Q: Which surface of the target does this antibody Fv cover?

A: On CbpM, a chaperone modulatory protein from Escherichia coli, it covers a largely nonpolar helical patch, flanked by an acidic loop and strand and by a pair of helical aspartates. All structures and binding effects here are predicted rather than measured.

Q: The target sequence is: MANVTVTFTITEFCLHTGISEEELNEIVGLGVVEPSEIQETTWVFDDHAAIVVQRAVRLRHELALDWPGIAVALTLMDDIAHLKQENRLLRQRLSRFVAHP

The starting design is: VH: EVQLVQSGAEVKKPGESLKISCKGSGYTFSVHGVGWVRQMPGKGLEWMGMIDLFKSEIRYSPSFQGQVTISADKSITTAYLQWSSLKASDTAMYYCARLRNQNFIQWLDPWGQGTLVTVSS VL: DIVMTQTPLSSPVTLGQPASISCRSSQSLNGFLALRNVSWLQQRPGQPPRLLIYKLSRRASGVPDRFSGSGAGTDFTLKISRVEAEDVGVYYCMQNLQGLPTFGGGTKVEIK

Structure prediction before any mutation:
Amino acid sequence: MANVTVTFTITEFCLHTGISEEELNEIVGLGVVEPSEIQETTWVFDDHAAIVVQRAVRLRHELALDWPGIAVALTLMDDIAHLKQENRLLRQRLSRFVAHP
Amino acid sequence: EVQLVQSGAEVKKPGESLKISCKGSGYTFSVHGVGWVRQMPGKGLEWMGMIDLFKSEIRYSPSFQGQVTISADKSITTAYLQWSSLKASDTAMYYCARLRNQNFIQWLDPWGQGTLVTVSS
Amino acid sequence: DIVMTQTPLSSPVTLGQPASISCRSSQSLNGFLALRNVSWLQQRPGQPPRLLIYKLSRRASGVPDRFSGSGAGTDFTLKISRVEAEDVGVYYCMQNLQGLPTFGGGTKVEIK
């Protein structure tokens, strides 16, 4: 079975995600997304990167934030997801010692 | 695998020049930073400075401004730390580390294996 | 510059017992971003430092779950729930607010 990795050039990535090349440069600099390490002189992006940027674009549209604001929002969302997972695991551990209502 | 590999140990005399290297692999070198950290024998870690390869900016700790030169060659994914005139007090272990940035949050990972520099007369 | 002060300087611990390392910043790390720019490093004897905890409380890849980080304001803590022989070494806190990293002085963990 062949493994297929979807990759995008800069132009393809911008078309796919709906951002300009200038915007792509800004969000790479902010650390919102990283290019693949395939080639040192040419940025290439995978489908995971596209998912990240598509989410960022939706947030930018909904919240009317600039890209630095979106970077902060993504950090907060990541923290929330992490805390929810930890809370779930802690509740599972406690259920072994406490009767449920 | 993400790695930083440093050049080998150096034994030097005061007044000599030295340039040590840090080669990155397994990641997109040009969109991260490389920081340099000194550890004097038996002492803690000291920030020397960094090069931001994305912005092409070099930033030195005030204690090291004018004492060393930080540079890089993106074509061979290598950062450098150099002295024009070594002193005995430069005897230390020198580490490089990748300065990663994600959504305004920064940390150092990975670290190089270190380059021991011994300066004695 | 933000000074990071670690205590204790040395923490001898019986194998299998917990260890707790404190780090205090000279300025309150009050902003959302400031708090998340706290990291913890481990340096085993004769080895380079390695990242243990980033973003205040996130374990780096390959770090066992016996390590945890927490903190607020000026006070930050690294805990090791059950010290193992491989945990011997020096631990450093680090902050990187405003692009000028500073390190704590280090805490040596050793088996007594």

How do they meet?

A: Numbering is sequential along each chain; binder residues are marked heavy or light, and unmarked ones are the target's. Heavy V31 and heavy F54 rest against V28 and W43, heavy F104 covers L30, P68, A71 and V72, and light F32 covers V72, T75 and L76. Heavy R100 pairs with E34, while light R36, light K55 and light R58 share D78 and D79.

Q: What do heavy N103F and heavy F104V, in CDR-H3, do?

A: Predicted binding is about the same, so the start remains the running best. Heavy F103 keeps the backbone hydrogen bond to L30 and takes over packing against L30, P68 and V72, while heavy V104 loses steady contact. One ring probably substitutes for the other.

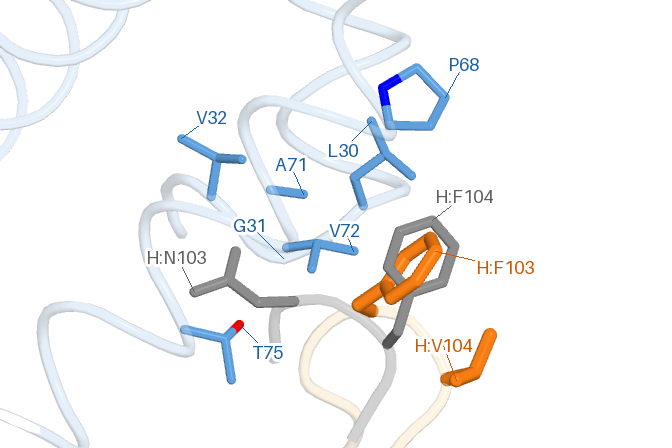
Heavy N103F and heavy F104V, old side chains gray and new ones orange, with target L30, P68, A71 and V72 in blue. Here and below, any dashes link polar atoms that lie close in one sampled model; the text goes by what most predictions agree on, which may be fewer bonds.

Q: And heavy Y27K with heavy H32N, in CDR-H1?

A: Predicted affinity is lower. Where the tyrosine grazed E37, heavy K27 forms salt bridges with E34 and E37; heavy position 32 only brushes E34 either way. But heavy T28 loses its hold on P35 and S36, so the new pairs may come at the expense of the loop's fit.

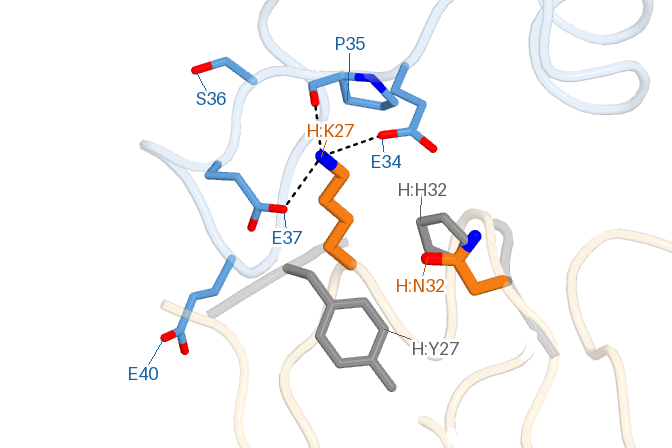
Heavy Y27K and heavy H32N near target E34, P35 and E37, with the old binder laid onto the new pose.

Q: What about heavy T28V in CDR-H1 with heavy F104L?

A: This is a predicted gain, and the pair enters the running best. Heavy V28 trades hydrogen bonds to the backbone of P35, S36 and E37 for packing there. Heavy L104 gives up P68 and V72 but adds a backbone hydrogen bond with L30, and heavy I105 reaches T75. Leucine may let the loop settle closer, though neither replacement is isolated.

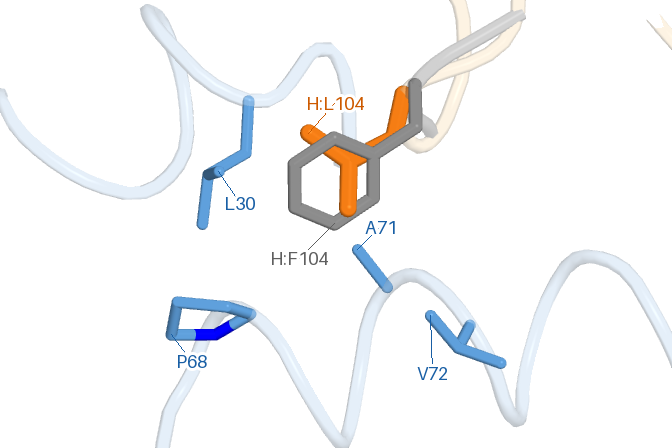
Heavy F104L with target L30, P68, A71 and V72.

Q: Next, heavy H32R with light R58N, in CDR-L2?

A: Predicted binding is weaker. Heavy R32 turns a hydrogen bond with E34 into a salt bridge, but heavy R100 loses its own. Light N58 drops the bridges to D78 and D79 and scarcely reaches H82. The net loss of charge pairs is a likely cause.

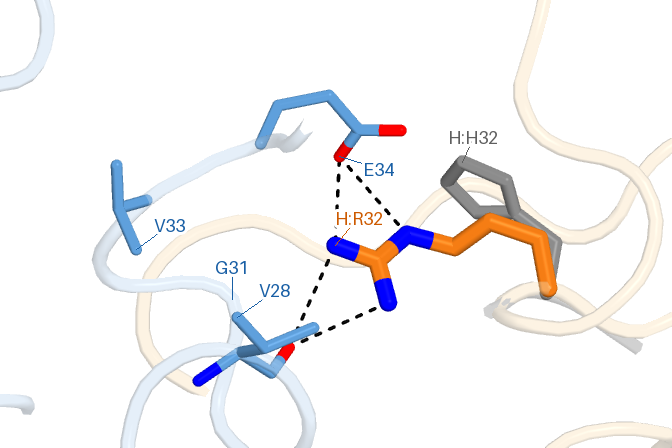
Heavy H32R with target V28 and E34.

Q: How does heavy N103V fare with light K55H, in CDR-L2?

A: It brings a predicted loss. Light H55, shorter and mostly neutral, forfeits the D78 salt bridge. Heavy V103 still touches A71 but loses backbone bonds to G31 and T75, and heavy L104 comes away from L30 and A71. Either replacement could be responsible.

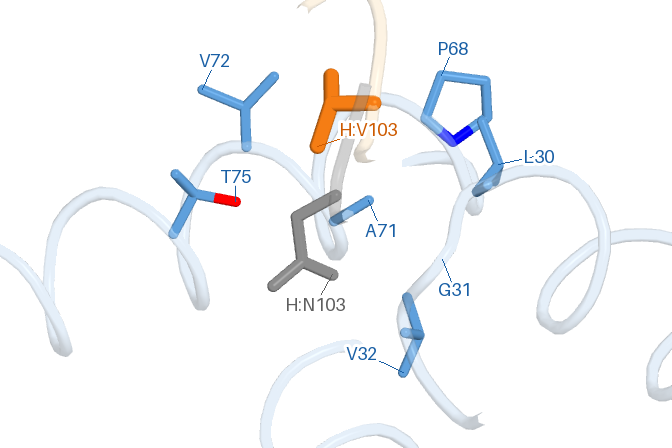
Heavy N103V with target L30, G31, A71 and T75.

Q: And heavy V28S with heavy H32N?

A: Predicted affinity hardly moves, and the running best stands. The serine exchanges valine's packing for contact with E34 and a hydrogen bond to the P35 backbone. The asparagine bonds to E34 as histidine did. New contacts nearby may offset the loss of heavy R100's salt bridge.

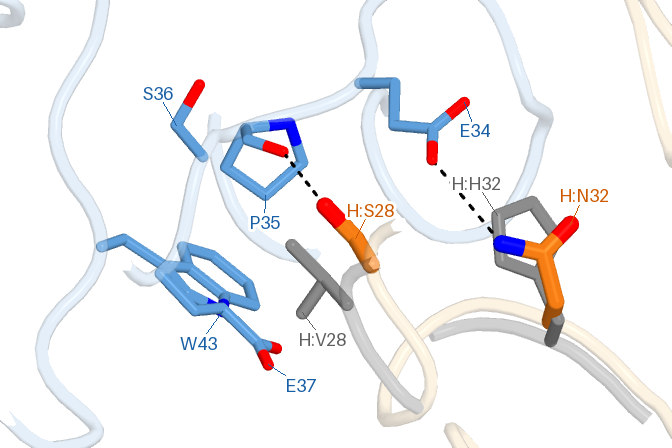
Heavy V28S and heavy H32N with target E34, P35 and E37.

Q: What if heavy H32N comes with light R58T?

A: Then predicted affinity is lower. Heavy N32 loses the E34 bond, light T58 loses both aspartates, and heavy F54 slips off V28 and W43. Since heavy H32N is tolerated in the previous step, suspicion falls on removing the arginine, without proof.

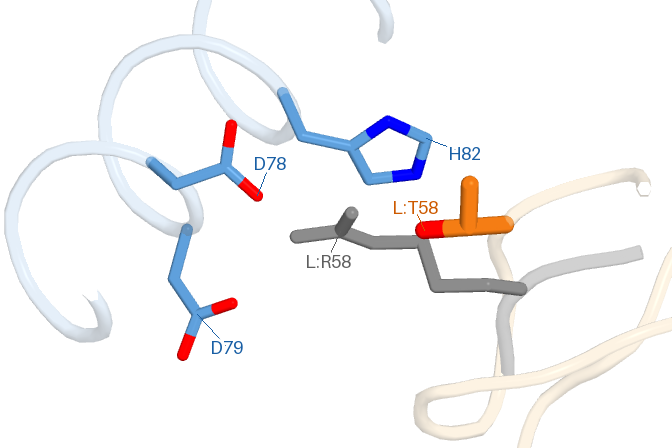
Light R58T with target D78, D79 and H82.

Q: What comes of heavy N101I in CDR-H3 and light N30D in CDR-L1?

A: Predicted binding is stronger, and both carry forward. Heavy I101 swaps a hydrogen bond to the G29 backbone for packing against L30, and heavy L104 picks up P68. Covering a nonpolar leucine plausibly helps. Light position 30 has no steady contact before or after, but its contribution cannot be separated.

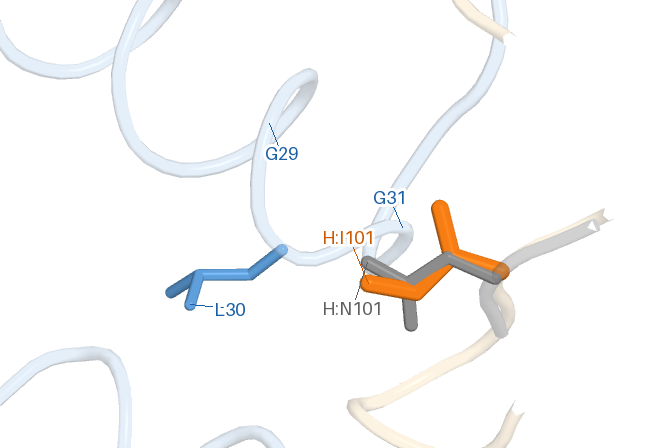
Heavy N101I with target G29, L30 and G31.

Q: And light R58K alone?

A: There is no clear predicted change, so arginine stays. Lysine lets go of D79 and H82 but keeps the D78 salt bridge, suggesting that a positive charge near D78 is what matters most here.

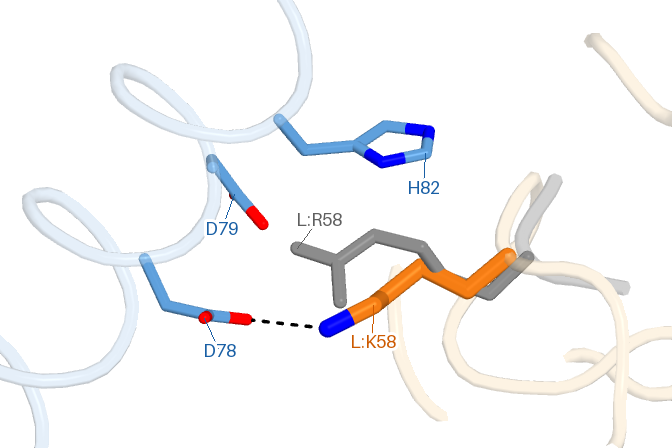
Light R58K with target D78, D79 and H82.

Q: How about light F32Y and light R36Y, in CDR-L1?

A: Predicted binding stays about level, and neither is kept. Light Y32 loses L76 but hydrogen-bonds to T75. Light Y36 replaces the D79 salt bridge with a hydrogen bond and lies against T75, L76 and D79, while light R58 also loses its D79 bridge. The added packing may compensate.

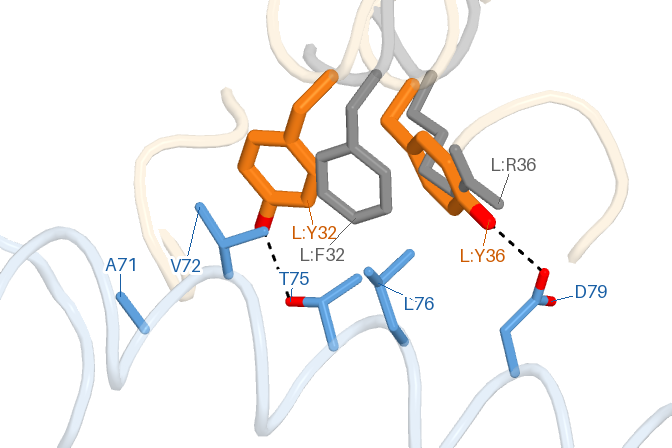
Light F32Y and light R36Y with target V72, T75, L76 and D79.

Q: What do light N96F and light P101A, in CDR-L3, do?

A: Predicted affinity is higher, making this the running best. Neither position touches the target steadily, before or after, so the contacts do not explain it.

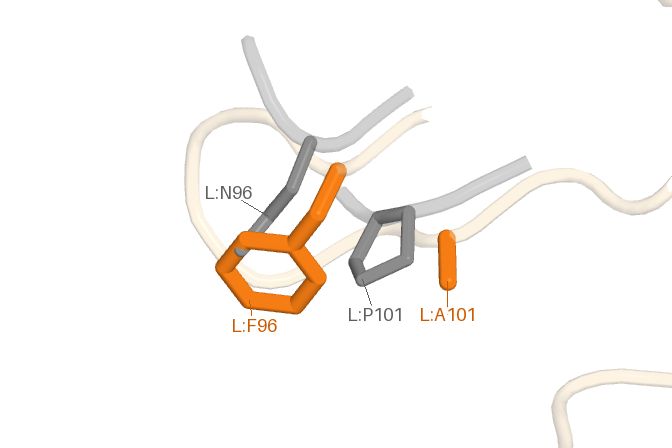
Light N96F and light P101A, with no target residue close enough to draw.

Q: And light R36K alone?

A: Predicted affinity is essentially unchanged, and the running best keeps arginine. Lysine makes the same salt bridge with D79, so either positive side chain seems to serve.

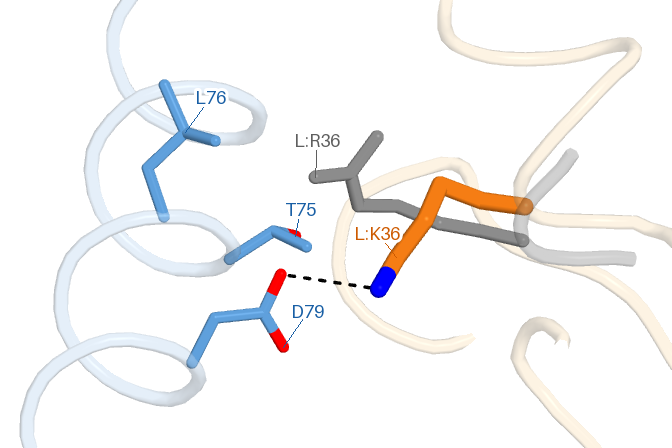
Light R36K with target T75, L76 and D79.

Q: What about heavy I101Q with light R58N?

A: That step gives a slight predicted loss. Heavy Q101 retains the L30 packing and adds hydrogen bonds to the G29 and L30 backbone, but light N58 abandons D78, D79 and H82. Light K55 gains a bridge to D79, which may soften the cost.

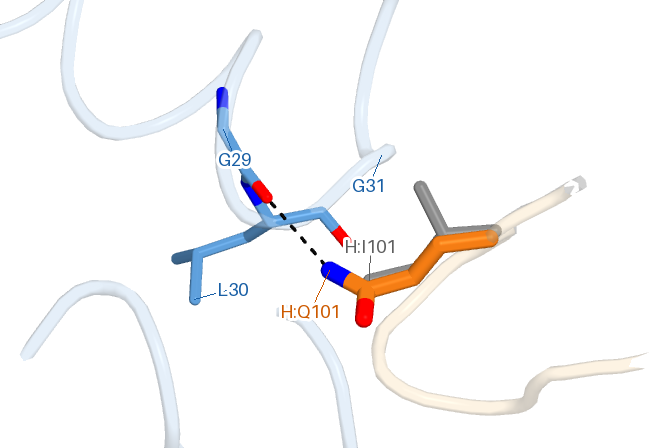
Heavy I101Q with target G29, L30 and G31.

Q: And light N37Q, in CDR-L1?

A: Predicted binding is slightly stronger, so it is kept. Neither amide makes steady contact with the target, leaving the small difference unexplained.

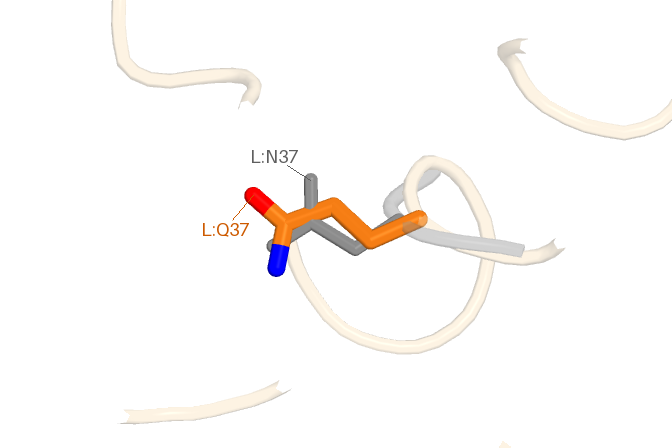
Light N37Q, with no target residue near enough to show.

Q: Which design is best overall?

A: The one with heavy T28V, heavy N101I, heavy F104L, light N30D, light N37Q, light N96F and light P101A. Its predicted binding is far stronger than the start's, and its interface is modelled with confidence.

Its sequence is: VH: EVQLVQSGAEVKKPGESLKISCKGSGYVFSVHGVGWVRQMPGKGLEWMGMIDLFKSEIRYSPSFQGQVTISADKSITTAYLQWSSLKASDTAMYYCARLRIQNLIQWLDPWGQGTLVTVSS VL: DIVMTQTPLSSPVTLGQPASISCRSSQSLDGFLALRQVSWLQQRPGQPPRLLIYKLSRRASGVPDRFSGSGAGTDFTLKISRVEAEDVGVYYCMQFLQGLATFGGGTKVEIK

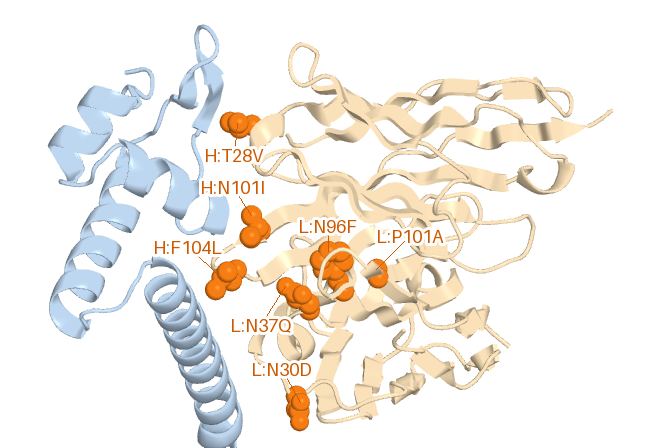
The final complex, target pale blue and binder pale orange, with side chains that differ from the start as orange spheres.

Q: So what does this target want from a binder?

A: The predictions favor nonpolar side chains on the nonpolar patch: heavy I101 and heavy L104 on L30, heavy V31 and heavy F54 around V28 and W43, and an aromatic at light 32 over V72 and T75. Heavy N103 anchors its loop through backbone bonds, and valine or serine at heavy 28 fits beside P35.

Around the edge they favor positive charge, with heavy R100 facing E34, light K55 facing D78, and arginine or lysine at light 58. Light 36 accepts either, or tyrosine alongside light Y32. They disfavor every tested combination that removes the charge at light 55 or light 58, and those whose new CDR-H1 salt bridges displace existing contacts. They also favor some light-chain replacements with no steady target contact, so positions outside the interface deserve attention.